# Substitutions in a nanobody against a cupin domain protein

## The starting design

The target was a cupin domain-containing protein from Gammaproteobacteria, possibly a single domain of it, and the binder was a 113-residue nanobody. All structures and binding effects described here were predicted by computation, and none was measured in a laboratory.

Target sequence: MLLWEMISHLKADFPYTGLVNMSAPVWQVFDLDQLIEKAHKGDVDYEEFLSVPTMSCGIYYLKAGSKDMQGYHDEDELYVVLEGSGRLRVGQEDRAVKPGAVLFVRASEDHAFFEIEEDMTMLVLFAAQASGLH

Starting nanobody: EVQLVESGGGVVQPGGSLRLSCVASRIAVSDHGMAWYRQTPGNQRDWLATIARGGALFYADSVKGRFTVSRDNAKNTVYLQMNSLRPEDTALYYCRDQVNDYWGQGTLVTVSS

Structure prediction before any mutation:
């Protein structure tokens, strides 16, 4: 039973006539240091902390010497390198990446991080195409 | 409340295969990053794999090439296909909705000769 249905059943005796919409908040705040620490403690390569219809966000943690194995996906990706160093390959090109790099990869493009020299921590955003766009 | 129910655990010989299922209610598995973990007695839960909302797949080094995470949106179910099982894969396996931090109650996998 939804909270709104409970309130509706009580309307006969309440002066309150406006129902509070319990929809998701219009804004949220995340503490990046806490998200990073959780990822490090859990030894979790990817932990999602936000998901809404048009985007999701997570922390991607790759230990030095790890191999990044990402499959095909349908969303554009943006990576913000927060810690560590390595290389990113997209198709047949690659480049070194380090803290401060902001990396964009178009949906469906094969890519992988490799030659991880120092444990890498990245903020990752996935963006879906809005309905009705071509 | 979100509920996650794992199933498909059992006893298998080394080298065998199992497919675990995690059926979700009150969320759509297509809307959330869904993950698999395992736990042995006296240890923290170990992350194994995530399927991100958009389909990106992430795996722990210990299971790469042997385990595959997938989902069936029509059945609102996330799967973990486990191949080439080893005795050290013996554990209680959990499904998790990462954003909401909801966990299932787990399904036991025993790999023994």
């Amino acid at each position: 039973m939804l909270l709104w249905e409970m309130i509706s059943h009580l309307k006969a005796d309440f002066p309150y006539t406006g129902l509070v919409n319990m929809s998701a908040p219009v804004w949220q705040v995340f503490d990046l240091d806490q998200l990073i620490e959780k990822a490090h403690k859990g030894d979790v390569d990817y932990e999602e902390f936000l998901s809404v219809p048009t985007m999701s966000c997570g922390i991607y943690y790759l230990k030095a010497g790890s191999k990044d194995m990402q499959g095909y996906h349908d969303e554009d990706e943006l990576y913000v390198v927060l810690e560590g160093s390595g290389r990113l390959r997209v198709g047949q090109e690659d480049r070194a990446v380090k803290p401060g790099a902001v990396l964009f990869v178009r949906a469906s493009e094969d890519h992988a991080f490799f030659e991880i020299e120092e444990d890498m921590t990245m903020l990752v955003l996935f963006a879906a195409q809005a309905s009705g766009l071509h | 409340e979100v509920q996650l129910v794992e199933s498909g655990g059992g006893v298998v010989q080394p080298g065998g295969s199992l497919r675990l299922s995690c059926v979700a209610s009150r969320i759509a598995v297509s809307d959330h990053g869904m993950a698999w973990y395992r736990q042995t007695p006296g240890n923290q839960r170990d992350w194994l794999a995530t399927i991100a909302r958009g389909g990106a797949l992430f795996y722990a080094d210990s299971v790469k090439g042997r385990f595959t995470v997938s989902r069936d949106n029509a059945k609102n179910t996330v799967y973990l296909q486990m191949n080439s099982l080893r005795p050290e894969d013996t554990a209680l396996y959990y499904c998790r909705d990462q954003v909401n931090d909801y966990w299932g109650q787990g399904t036991l996998v025993t790999v023994s000769s």

Residues are numbered sequentially along each chain, not by an antibody scheme.

The nanobody lay along the target strand running from Tyr46 to Val52, hydrogen bonded to it through Asp31 and Gly33 in CDR1, Thr50 and Arg53 in CDR2, and Gln98 in CDR3. The binder's Phe58 rested against target Tyr46 and Tyr60, while its framework Trp47 covered target Val44 and Asp45. Salt bridges joined binder Arg53 to target Glu75 and binder Arg96 to target Glu47.

Each candidate was compared with the parent sequence, meaning the best design up to that point.

## CDR2 and CDR3 at the target's strands

The first candidate combined A56R in CDR2 with Q98L and V99L in CDR3, and it was predicted to bind worse. No reliable bound arrangement emerged. In the parent, Ala56 had touched target His73 and Phe126, Gln98 had hydrogen bonded to the backbone of target Tyr46 and Glu48, and Val99 had lain against target Glu48, Phe49 and Leu50. Leucine lacks glutamine's amide, a possible cost, but the substitutions could not be separated here.

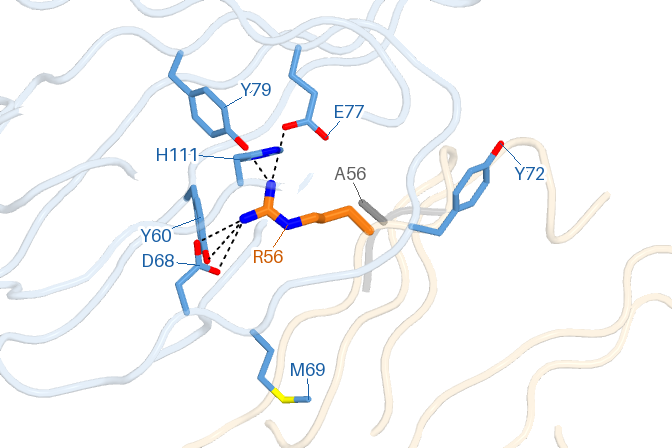
A56R, with the old side chain in gray, the new one in orange, and target residues including Tyr60, Asp68 and Tyr79 in blue. In every panel, a dashed line is a polar contact in that particular model; only those that persist from model to model count as bonds in the text.

A56R alone left predicted affinity about unchanged. The arginine formed a salt bridge with target Asp68 and hydrogen bonds to target Tyr60 and Tyr79. However, the nanobody shifted, and its Thr50 lost a hydrogen bond to the target backbone, so gains and losses may have cancelled. This suggested that the previous candidate's decline involved its CDR3 substitutions.

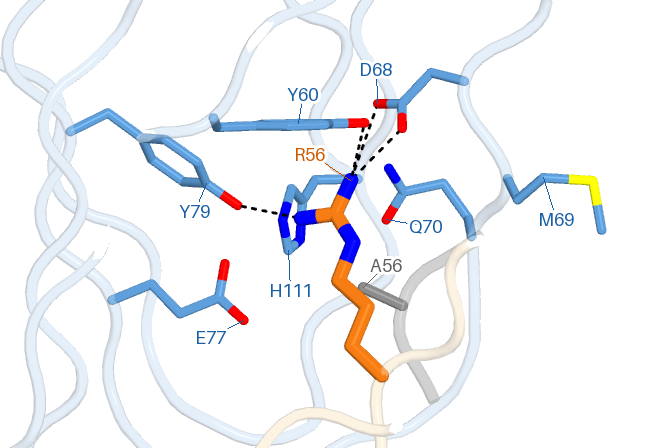
A56R with target Tyr60, Asp68, Gln70 and Tyr79.

F58Y, in CDR2, was computed to be roughly neutral. Tyrosine sat against target Tyr46 and Tyr60 just as phenylalanine had. The ring apparently did the work, with no evident benefit from the hydroxyl.

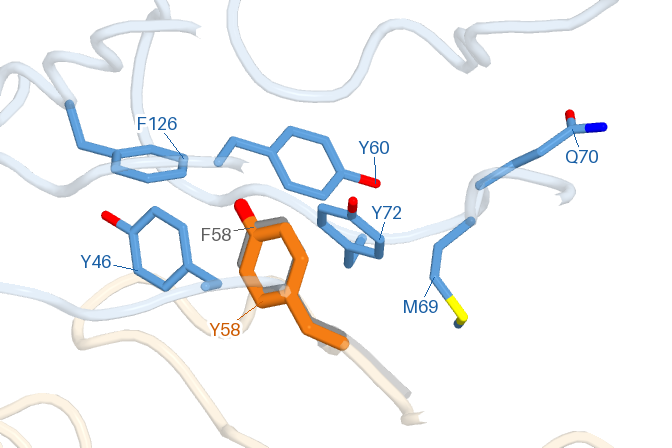
F58Y among target Tyr46, Tyr60 and Phe126.

G54L, also in CDR2, was predicted to weaken binding. The glycine had only grazed the target loop of His73, Asp74 and Glu75, and with leucine the complex could not be placed with confidence. A bulky hydrophobic group may be a poor fit beside this polar loop.

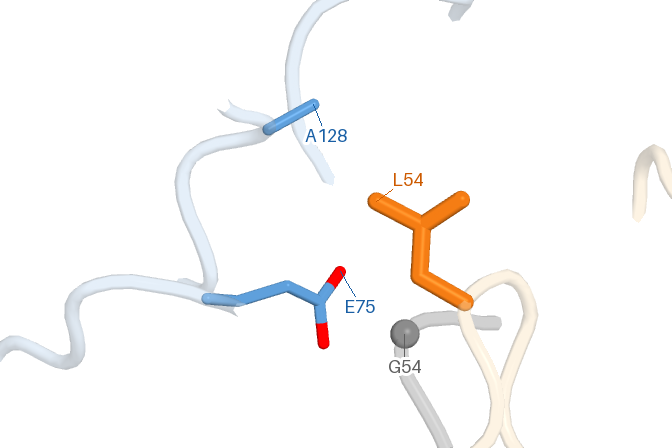
G54L near target Glu75 and Ala128.

With A56L, predicted binding was much the same. Leucine touched the same target residues as alanine, His73 and Phe126. Elsewhere, binder Arg53 gained a hydrogen bond to target Ser51 while binder Thr50 lost its own to Tyr46. Position 56 seemed to accept larger side chains without rewarding them.

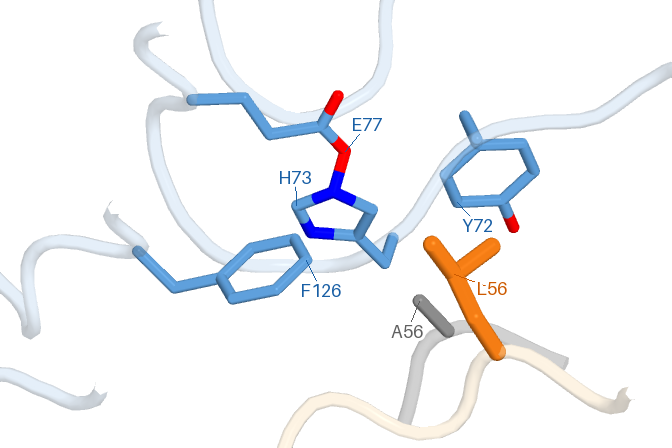
A56L beside target His73 and Phe126.

## The aromatic patch and the surrounding loops

Predicted affinity was lower with F58V, which yielded no dependable model of the complex. Valine is hydrophobic but short, and probably could not span target Tyr46 and Tyr60 as the ring had.

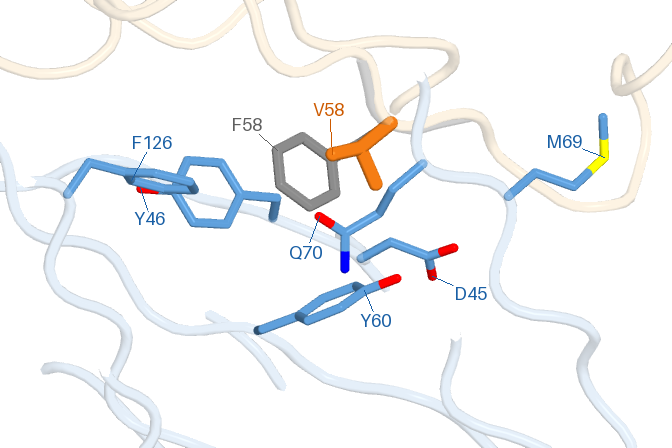
F58V laid onto the parent's pose, with target Tyr46, Tyr60 and Phe126.

A candidate carrying G33R in CDR1, R53V and Q98R was predicted to bind far worse, and its placement was uncertain. Gly33 had made a backbone hydrogen bond to target Glu48, Arg53 had bonded to the backbone of target Val52 and Pro53 and paired with Glu75, and Gln98 had held the strand. Valine cannot supply arginine's polar contacts, and the new arginines may have been crowded, but no single cause was isolated.

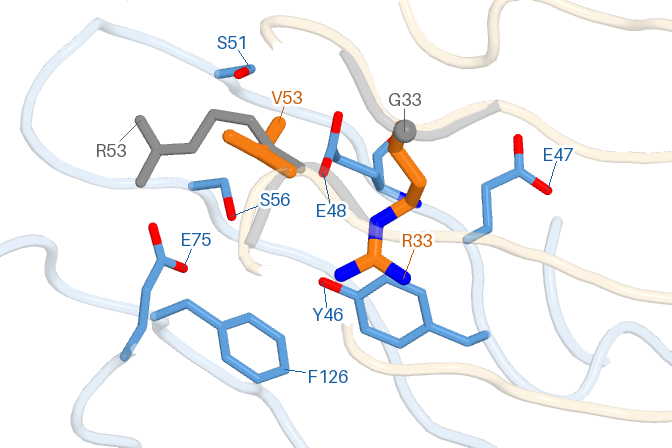
R53V and G33R laid onto the parent's pose, with target Glu48, Ser51 and Glu75.

F58S was computed to be strongly unfavorable, again without a convincing bound position. Serine gives up both the size and the hydrophobicity that suited target Tyr46 and Tyr60, which may be why it fared worse than valine.

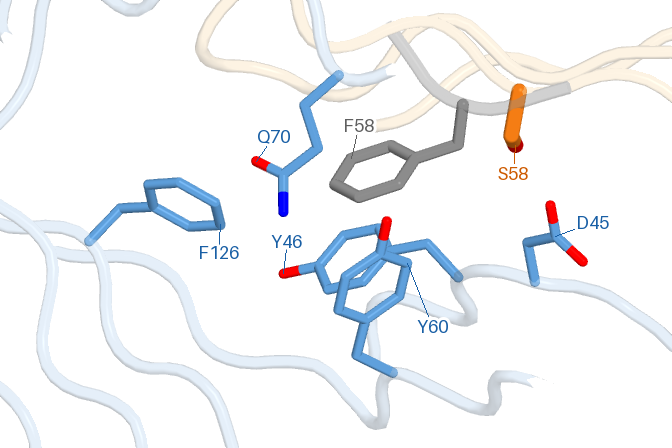
F58S with target Asp45, Tyr46 and Tyr60.

Together, G54N, A56Q and V99Y were predicted to weaken binding greatly. The modelling did not settle on how the chains met. All were enlargements: Gly54 had skirted the target's Asp74 loop, Ala56 had touched target His73 and Phe126, and Val99 had fitted against target Phe49 and Leu50. Crowding was plausible, though its source was unresolved.

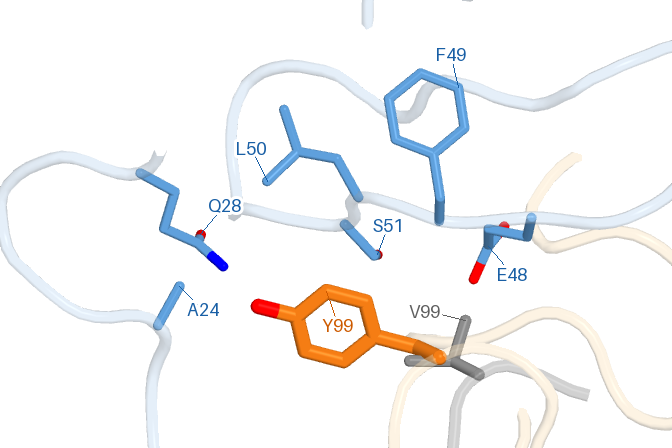
V99Y near target Glu48, Phe49, Leu50 and Ser51.

## CDR1 beside Glu48, and the CDR2 flank

G33A was predicted to strengthen binding. Alanine kept the backbone hydrogen bond to target Glu48 and added a methyl group against that residue, perhaps filling a small gap. Binder Arg53 gained a bond to target Ser51 and binder Phe58 reached target Asp45, although the binder's Thr50 and Gln98 gave up some strand contacts. This candidate became the parent sequence.

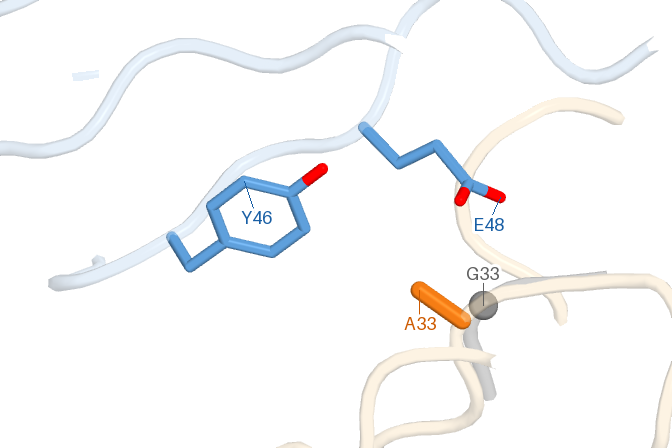
G33A next to target Tyr46 and Glu48.

L57F, in CDR2, made little difference to predicted affinity. Leucine had brushed target Met69 and Gln70, whereas phenylalanine leaned on target Gly71. This peripheral contact seemed to add little, and the substitution was not kept.

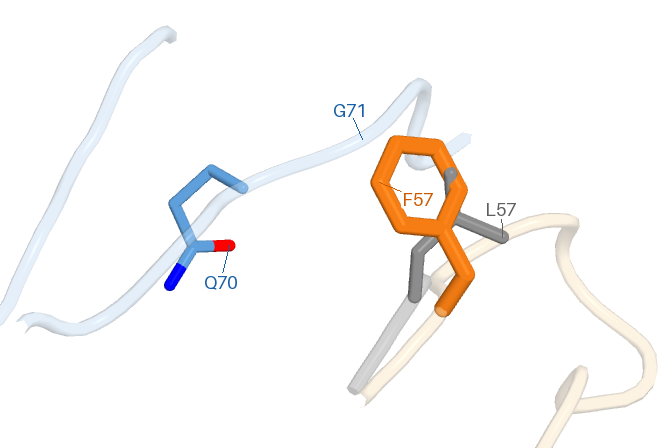
L57F beside target Gln70 and Gly71.

The combination of A28D in CDR1 with A56R and L57G was computed to be unfavorable. Arg56 formed salt bridges with target Asp68 and Glu77 and hydrogen bonded to target Tyr72, Tyr79 and His111, while neither Asp28 nor Gly57 had a lasting target contact. Meanwhile, binder Ala52, Arg53 and Phe58 lost packing against target Tyr46, Met55 and Asp45, respectively. The new polar contacts may not have repaid those losses, for which no single substitution could be blamed.

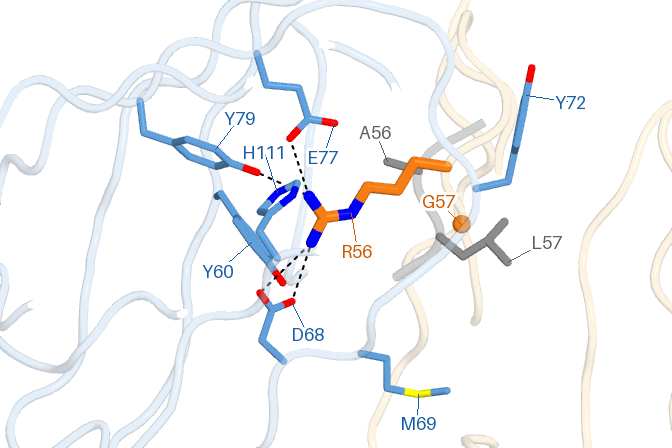
A56R and L57G with target Asp68, Tyr72, Glu77, Tyr79 and His111.

With F58L, the nanobody was predicted to bind worse. Leucine still met target Asp45, Tyr46 and Tyr60, but no longer reached Gln70. Taken with the tyrosine, valine and serine results, this suggested that the patch preferred a broad aromatic ring over hydrophobicity alone.

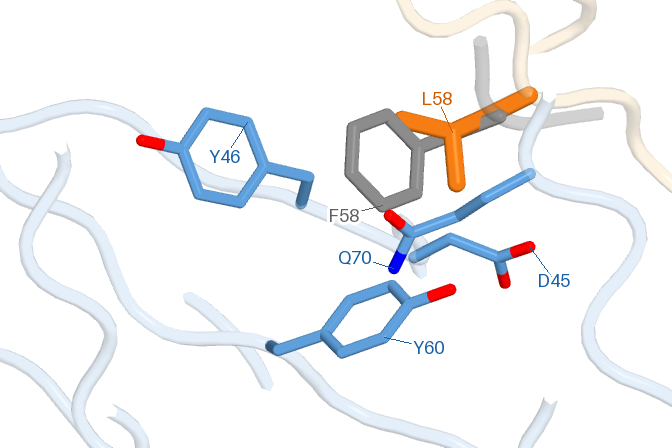
F58L with target Asp45, Tyr46, Tyr60 and Gln70.

## The Glu48 strand and the Asp74 loop

V99I was predicted to bind about as well as the parent. Isoleucine kept valine's contacts with target Glu48, Phe49 and Leu50 and extended to Ser51, while binder Arg53 lost its contact with target Met55. The parent stayed as it was.

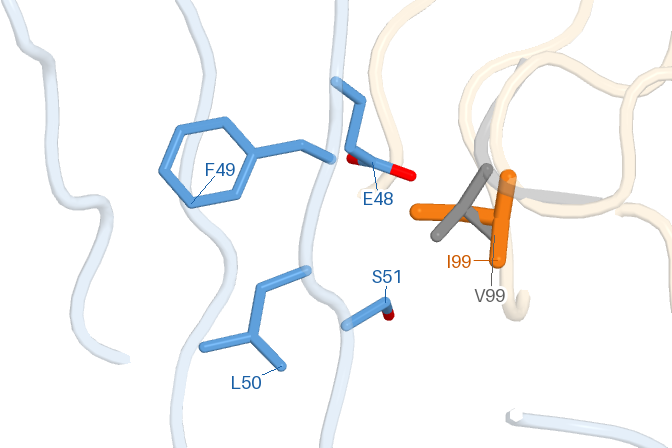
V99I along target Glu48, Phe49, Leu50 and Ser51.

Predicted affinity was much lower with A33D. The aspartate placed a negative charge next to target Glu48, and alanine's backbone hydrogen bond to that residue disappeared, as did the bond from binder Asp31 to target Ser51. Charge repulsion probably disturbed the fit along the strand.

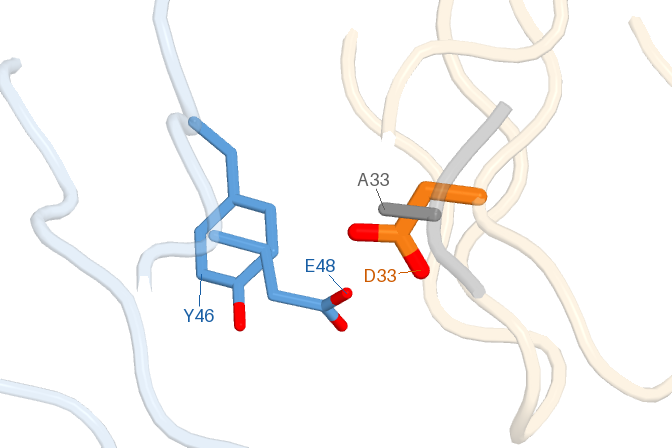
A33D next to target Tyr46 and Glu48.

G54S was computed to be favorable. In this parent, glycine had shared a backbone hydrogen bond with target Asp74, and serine exchanged it for contact with target Phe126. Given the earlier leucine result, there seemed to be room here for a small side chain but not a bulky one. Ser54 joined Ala33 in the parent sequence.

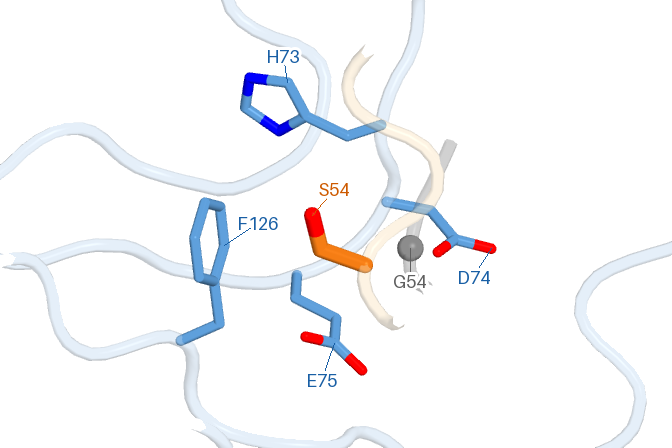
G54S with target His73, Asp74, Glu75 and Phe126.

A candidate with A28T, V99I and N100Y had higher predicted affinity. Val99 had touched only target Glu48 in this parent, whereas isoleucine also reached Phe49, Leu50 and Ser51. Binder positions 28 and 100 had no persistent target contact before or after. Since V99I alone had been neutral in an earlier parent, the contacts did not establish where the gain arose. All three substitutions were carried forward.

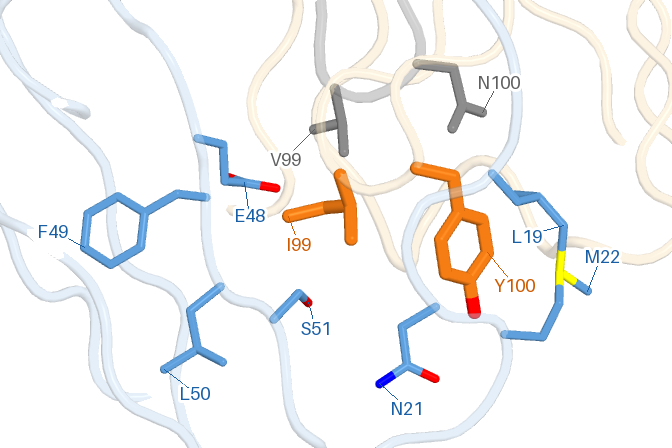
V99I and N100Y with target Leu19, Asn21, Phe49 and Leu50.

L57G, Q98L and the reversion Y100N were together predicted to weaken binding severely, leaving no trustworthy arrangement of the complex. Leu57 had only glanced off target Met69, and Tyr100 had made no stable contact, but Gln98 had hydrogen bonded to the backbone of target Tyr46. Losing that bond was a plausible cause, although Q98L was never tried alone.

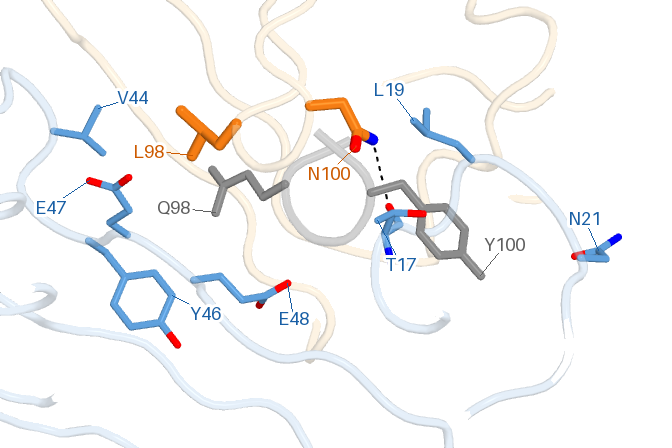
Q98L and Y100N with target Tyr46, Glu47 and Glu48.

## What the target wants from a binder

The best design carried A28T, G33A, G54S, V99I and N100Y. It was predicted to bind far better than the starting nanobody, with moderate confidence in the modelled interface.

Final nanobody: EVQLVESGGGVVQPGGSLRLSCVASRITVSDHAMAWYRQTPGNQRDWLATIARSGALFYADSVKGRFTVSRDNAKNTVYLQMNSLRPEDTALYYCRDQIYDYWGQGTLVTVSS

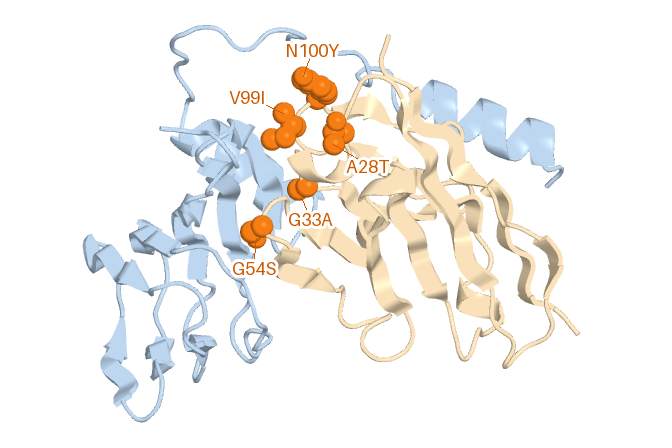
The final complex, with the target in pale blue, the binder in pale orange, and side chains that differ from the start as orange spheres.

The predictions favored a binder that follows the target's Tyr46 to Val52 strand with hydrogen bonds, supplied here by Asp31, Ala33, Arg53 and Gln98. Every candidate that replaced Arg53 or Gln98 was predicted to bind worse, though always with other substitutions present. The binder's Trp47 covered target Val44 and Asp45, and its Arg96 and Asp101 paired with target Glu47 and Lys38, respectively, but those positions were never varied.

The clearest computed preferences were for an aromatic ring, phenylalanine or tyrosine, at binder position 58 against target Tyr46 and Tyr60, a small uncharged alanine at 33 beside target Glu48, and a small serine at 54 near target Phe126. Valine or isoleucine suited binder position 99 against target Phe49 and Leu50, while the single substitutions at 56 and 57 were tolerated without gain. The predictions argued against a negative charge at 33, bulk at 54, and loss of the ring at 58.